# Changing a minibinder against a COX assembly protein

A tryptophan on a helix was the most distinctive residue of this site on the COX assembly mitochondrial protein of Rhodosorus marinus. Around it lay nonpolar helix surfaces, a short strand and several charged side chains. All structures were predicted, and every gain or loss in binding came from a computational assessment of those interfaces, not from measurement.

Target sequence: MSTSEDLKERLPVPKANILIAAAWEIGQKCAEENIKFAKCKAEETHIDHCTREAKQVQNCVHRTLVQCNEQCPAEFEEFRHCLQTRPLVLLKLEDCKEHKFKFRNCMARSDKELEAAAEFRNKVWKVEKEQ

Starting 83-residue minibinder: DVVDILLEIVDEYLSGKALEEAKEFIKKLKDFIEKVSKGKEVIVAIDFDDDDDEDYLVIIIIIYDPKTDEIQYLYLRFFKKDQ

The binder's first strand paired with the target's strand at Leu91 and Leu93, while its third strand crossed the target's helices. Each candidate was built from, and compared with, the best design so far, called the working design.

## p.Asp69Asn

Binder Asp69, in the third strand, made a backbone hydrogen bond to target Gln58. Carrying p.Asp69Asn, the binder was predicted to bind far more strongly. Asparagine kept that bond, so the contacts did not explain the gain; shedding a charge while keeping the shape may have helped. This became the working design.

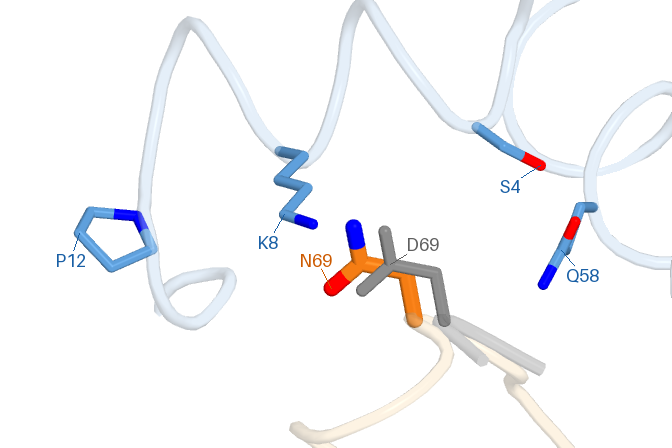
The p.Asp69Asn change near target Pro12 and Gln58, with the old side chain gray, the new one orange and target residues blue. Each close-up shows one of several predicted models, with close polar atoms joined by dashes; a bond that most other predictions lack is treated as absent in the text.

## p.Ile71Met

Binder Ile71, also in the third strand, only grazed target Phe37, Val57, Gln58 and Val61. In terms of predicted binding, p.Ile71Met was neither a gain nor a loss. Methionine reached target Leu19, Gln58 and Val61, but binder Tyr73 stopped packing against Leu19, perhaps an even trade. The change was not kept.

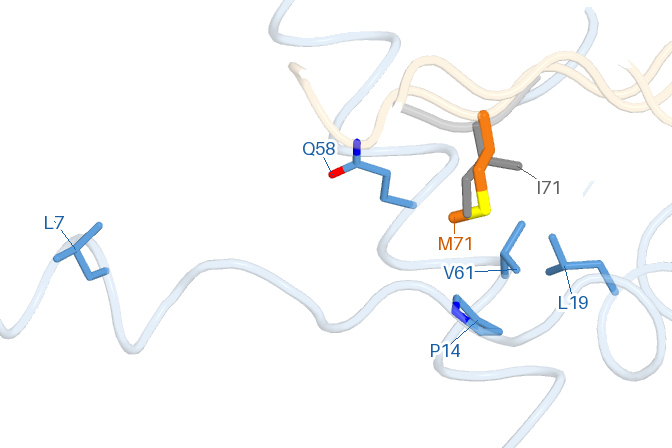
The p.Ile71Met change with target Leu19, Gln58 and Val61.

## p.Asn69Tyr/p.Ile71Asn

This candidate replaced binder Asn69, bonded to target Gln58, and the loosely fitting Ile71. Modelled binding suffered greatly. Tyr69 kept the bond and met target Val13 and Pro14, but Asn71 made only glancing contact, and binder Tyr73 lost its hydrogen bond and packing with target Leu19. Either the bulky ring or a polar group in nonpolar surroundings could have been responsible.

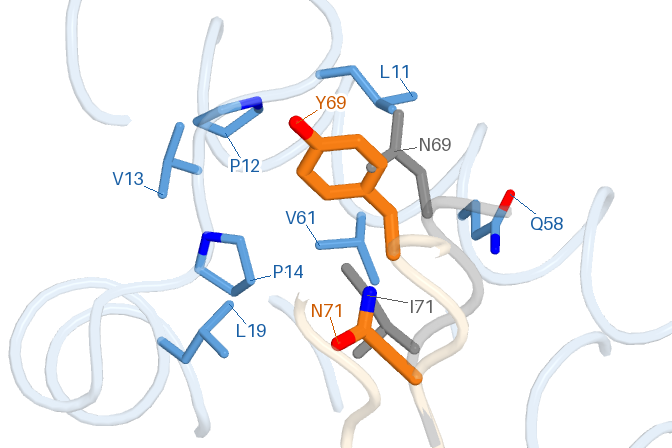
The p.Asn69Tyr/p.Ile71Asn changes with target Val13, Pro14, Leu19 and Gln58.

## p.Val44Ile

Binder Val44, in the first strand, rested on target Leu90 and made backbone hydrogen bonds with Val89 and Leu91. When p.Val44Ile was introduced, the predicted complex was about as tight as before. Isoleucine retained the Leu90 and Leu91 contacts, though not the Val89 bond. Both branched side chains suit strands, which probably explained the tolerance. Valine stayed.

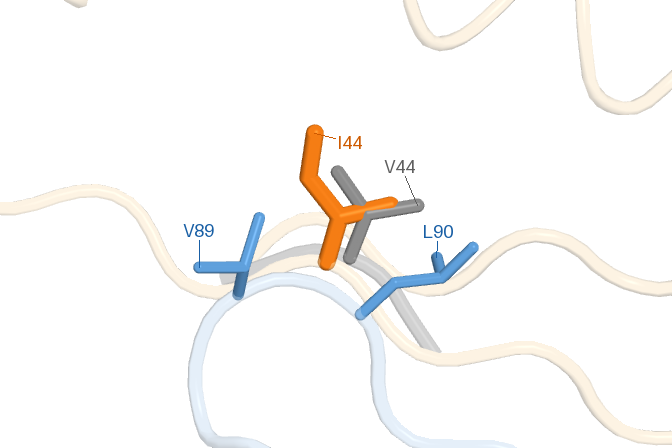
The p.Val44Ile change beside target Val89 and Leu90.

## p.Ala45Arg/p.Gln72Pro

Binder Ala45, in the first strand, touched target Ile20 and Leu91, and Gln72, in the third, lay against target Phe37. Against the working design, this pair came out far worse in computed binding. No reliable pose emerged. Arginine brought charge to a greasy patch and proline removes a backbone hydrogen-bond donor, so either might have been at fault.

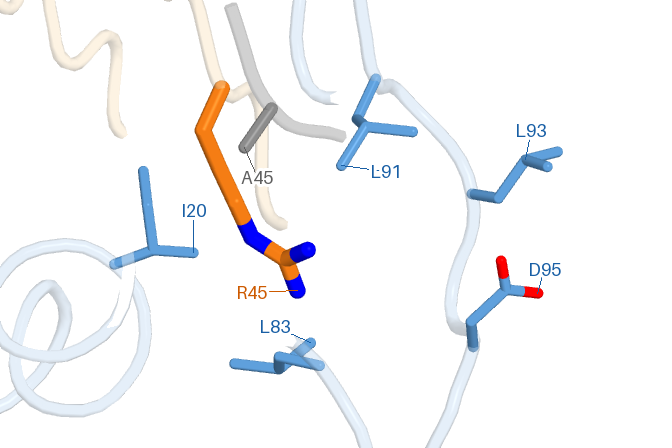
The p.Ala45Arg change with target Ile20, Leu91 and Leu93.

## p.Ala45Tyr/p.Glu70Trp

Here binder Ala45, against target Ile20 and Leu91, changed along with third-strand Glu70, which touched target Ala54. Carrying both aromatics, the candidate was expected to be a far weaker binder. It could not be placed with confidence. Crowding was plausible at either position.

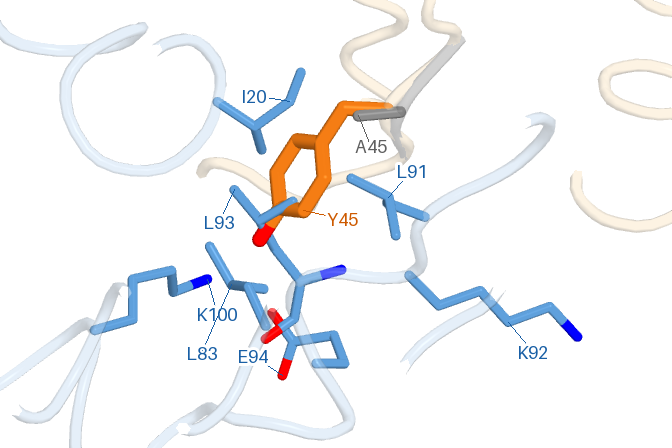
The p.Ala45Tyr change, laid onto the earlier design's pose, near target Ile20 and Leu91.

## p.Asn69His

Binder Asn69 still held its backbone bond to target Gln58. For predicted binding, p.Asn69His was a large step backward. Histidine touched target Val13 but lost that bond, and the pose shifted. Despite new contacts elsewhere, binder Phe32 came away from target Ala38 and Ala42. The ring probably fitted poorly where the smaller amide had sat.

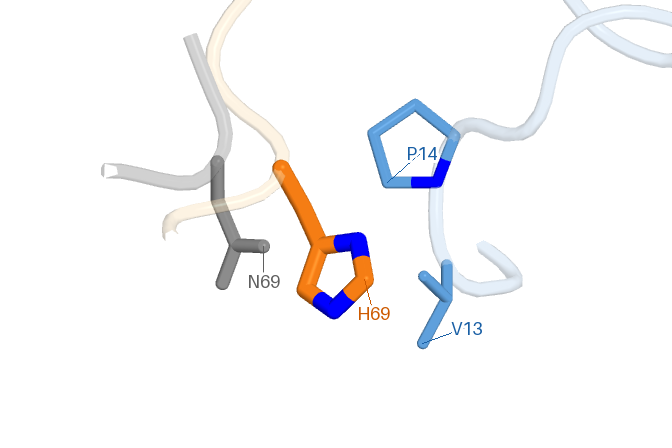
The p.Asn69His change near target Val13 and Pro14, with the old binder laid onto the new pose.

## p.Asp47Tyr

Binder Asp47, in the first strand, packed against target Leu93 and formed salt bridges with Lys100 and Arg104, although the like-charged Glu94 was close. With p.Asp47Tyr, computed binding fell sharply. No dependable pose was found. A large neutral ring could not supply those charge pairs, which suggested that they helped anchor the strand.

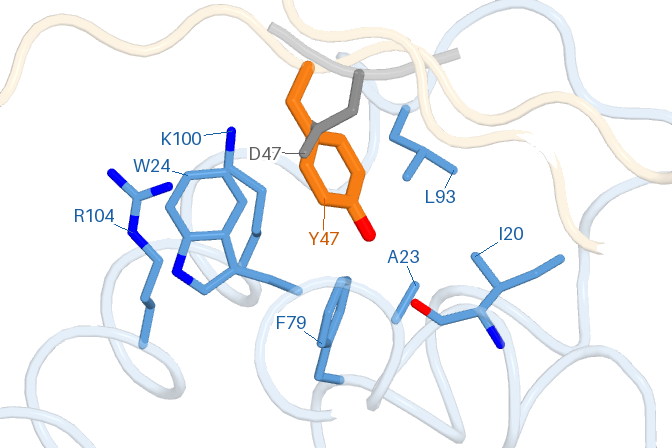
The p.Asp47Tyr change with target Trp24, Leu93, Lys100 and Arg104.

## p.Ala45Leu

Binder Ala45 offered only a methyl group to target Ile20 and Leu91. When p.Ala45Leu was introduced, the modelled complex was tighter. Leucine met the same partners and probably filled the nonpolar space between them better, even though binder Ile43, Tyr73 and Tyr75 lost packing on target Ala16, Leu19 and Ala23, respectively. It joined Asn69 in the working design.

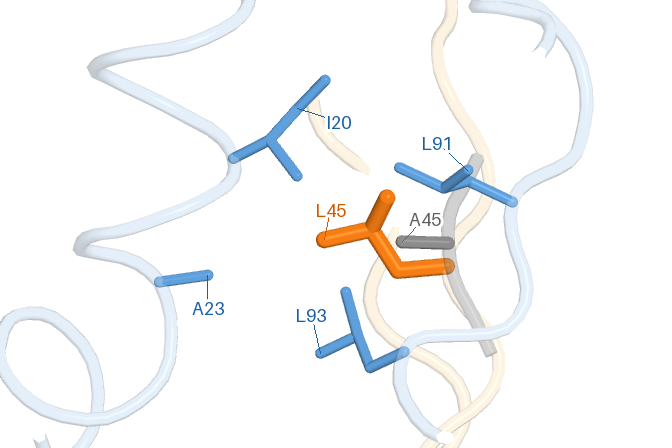
The p.Ala45Leu change among target Ile20, Ala23, Leu91 and Leu93.

## p.Asn69Ser

Binder Asn69 now touched target Val13 as well as bonding to Gln58. Set against the working design, p.Asn69Ser was far worse in predicted binding. The pose became uncertain. Since serine is also neutral and polar, the position apparently needed something more specific, perhaps asparagine's size and amide group.

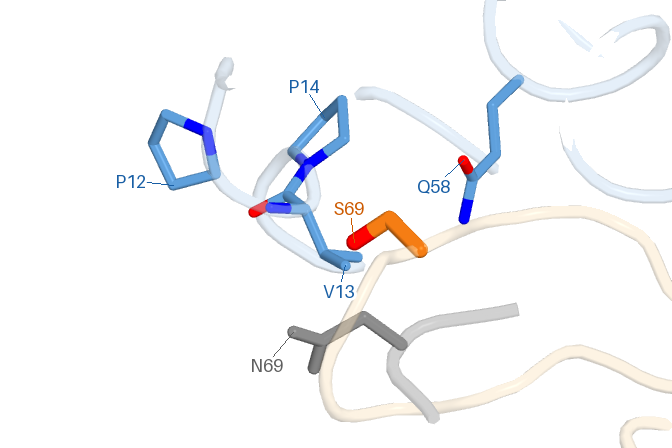
The p.Asn69Ser change, laid onto the earlier design's pose, near target Val13 and Gln58.

## p.Ile71Met, with Leu45 present

Binder Ile71 now brushed target Pro14, Leu19, Phe37, Val57 and Gln58. Carrying p.Ile71Met this time, the binder was predicted to be far weaker. Methionine again reached target Leu19, Gln58 and Val61, while binder Tyr73 lost Val61. Competition between these neighbors was possible, but the contacts did not explain the size of the drop. A previously neutral change had become costly in a new background.

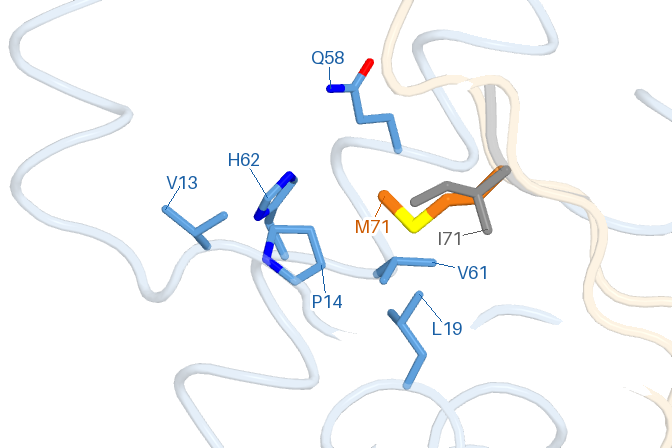
The p.Ile71Met change with target Pro14, Leu19, Gln58 and Val61.

## p.Ile71Leu/p.Tyr73Phe

Beside the lightly engaged binder Ile71, Tyr73 hydrogen-bonded to the backbone of target Leu19 and packed against Ala23, Ile26 and Val61. In terms of modelled binding, the pair was an improvement. Leu71 settled on target Leu19, Phe73 lay against Ile26, Asn34, Val57 and Val61, and binder Glu70 gained a salt bridge with target Lys41. Better nonpolar packing may have outweighed the lost hydroxyl bond, though neither change could be credited alone. Both entered the working design.

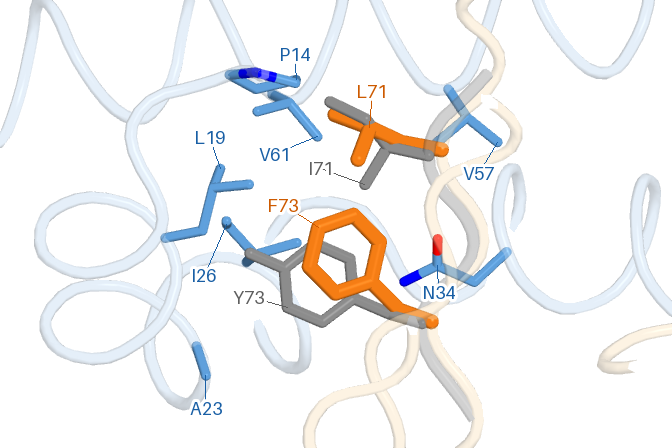
The p.Ile71Leu/p.Tyr73Phe changes with target Leu19, Ile26, Asn34, Val57 and Val61.

## p.Glu41Gln/p.Val44Ala

In the binder's first strand, Glu41 had no steady target contact, whereas Val44 packed on target Leu90 and paired with the Leu91 backbone. Predicted binding suffered badly with these changes. Gln41 remained unengaged, and Ala44 lost both interactions, merely grazing target Val89. Weakened strand pairing was the likelier cause, although alanine was not tested alone.

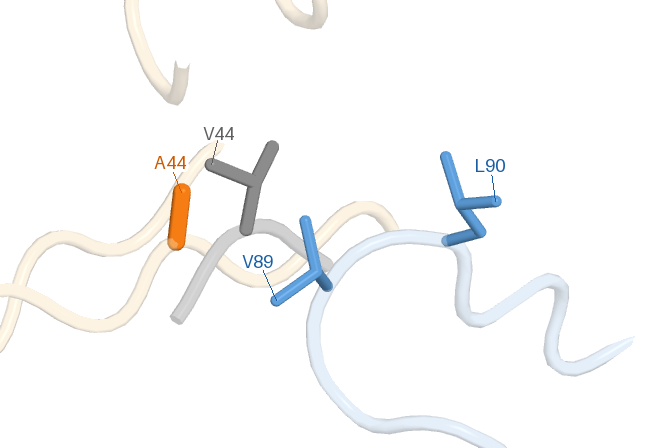
The p.Val44Ala change beside target Val89 and Leu90.

## p.Leu74Arg

Binder Leu74, in the third strand, scarcely reached target Ala38. When p.Leu74Arg was introduced, the computed complex was far weaker. Arginine found no steady partner, and the binder's second helix lost contacts: Phe32 with target Ala38 and Lys41, and Lys35 with the Lys41 backbone. Leucine may have been supporting that helix.

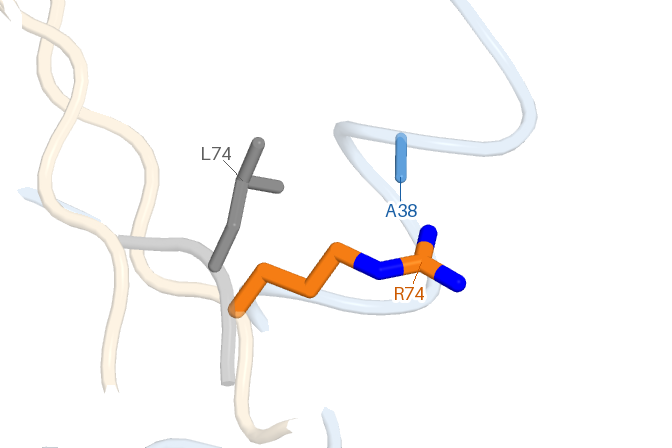
The p.Leu74Arg change near target Ala38.

## p.Phe73Val

Binder Phe73 spanned target Ile26, Asn34, Val57 and Val61. Relative to the working design, p.Phe73Val fared far worse in modelled binding. Valine packed only on Ile26 and made a backbone bond to Asn34. Binder Leu71 and Tyr75 gained contacts, but binder Lys35 and Val36 left target Lys41. Valine was probably too small to fill the ring's space.

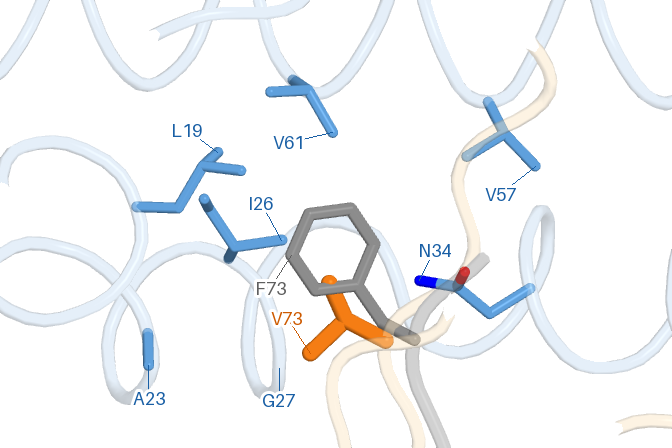
The p.Phe73Val change among target Ile26, Asn34, Val57 and Val61.

## p.Phe48Leu/p.Phe73Ile

Binder Phe48, in the first strand, lay against target Glu94, while Phe73 bridged Ile26, Asn34, Val57 and Val61. Without these rings, the candidate was expected to be a weaker binder. Leu48 kept Glu94 and added a backbone bond to target Lys100, but Ile73 retained only Ile26. That echoed the valine result, although the change at 48 may also have mattered.

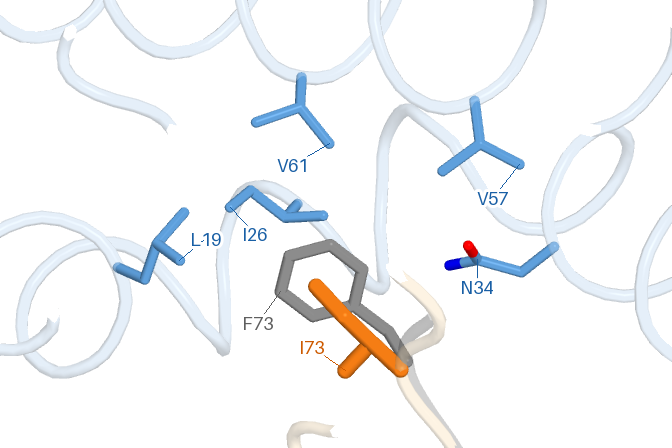
The p.Phe73Ile change with target Ile26, Asn34, Val57 and Val61.

## p.Glu41Lys

Binder Glu41 had no lasting partner on the target. For predicted binding, p.Glu41Lys made essentially no difference. Lysine found no partner either, and glutamate stayed. Tolerance of a reversed charge here strengthened the suspicion that p.Val44Ala had caused the earlier paired loss.

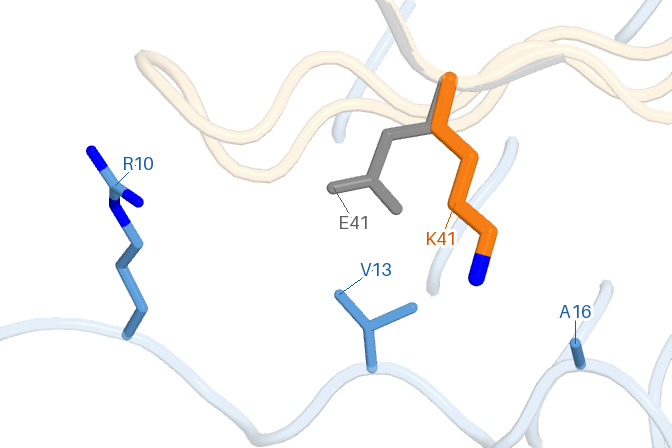
The p.Glu41Lys change with target Arg10, Val13 and Ala16.

## p.Asp47Tyr/p.Leu74Ile

Binder Asp47 still formed salt bridges with target Lys100 and Arg104, and Leu74 just brushed target Ala38. With both replaced, computed binding deteriorated greatly. No trustworthy pose resulted. Because p.Asp47Tyr had done the same alone, it was probably sufficient, leaving isoleucine's effect unknown.

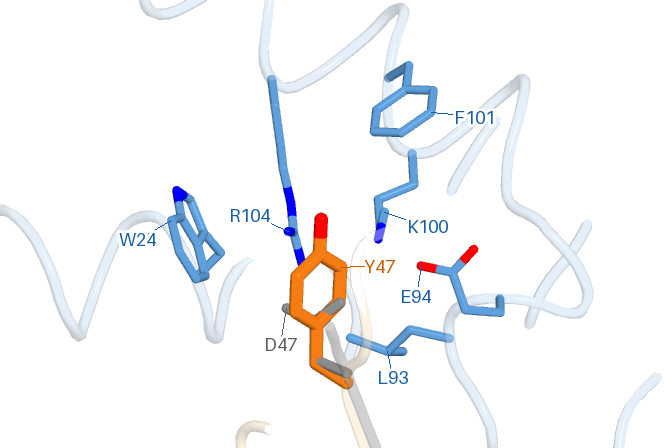
The p.Asp47Tyr change, laid onto the earlier design's pose, near target Glu94, Lys100 and Arg104.

## The final design and what the target favored

The best design overall carried p.Ala45Leu/p.Asp69Asn/p.Ile71Leu/p.Tyr73Phe. It had a confidently modelled interface and was predicted to bind far better than the start.

Final sequence: DVVDILLEIVDEYLSGKALEEAKEFIKKLKDFIEKVSKGKEVIVLIDFDDDDDEDYLVIIIIIYDPKTNELQFLYLRFFKKDQ

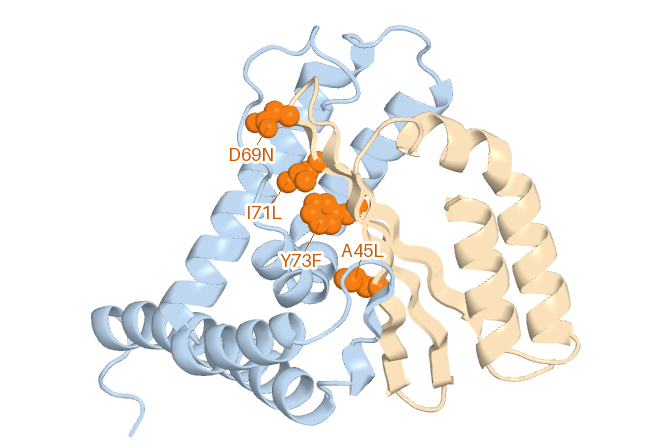
The whole final complex, with the target pale blue, the binder pale orange and side chains differing from the start as orange spheres.

Along the binder's first strand, the predictions favored backbone pairing with target Leu91 and Leu93, valine or isoleucine at 44 against target Leu90, leucine at 45 against Ile20 and Leu91, and aspartate at 47 facing Lys100 and Arg104. Binder Asp49 rested on the site's tryptophan, Trp24, but was never varied, and binder position 41 appeared permissive.

Along the third strand, they favored asparagine at 69 by target Gln58, and leucine at 71 against target Leu19 together with phenylalanine at 73 between Ile26 and Val61. Leucine at 74 seemed to support the binder's second helix against target Ala38 and Lys41.

They argued against tyrosine at binder position 47, histidine or serine at 69, methionine at 71 alongside Leu45, valine at 73 and arginine at 74. Alanine at 44, arginine or tyrosine at 45, tyrosine at 69 and isoleucine at 73 also looked unfavorable, though each was tested only alongside another change.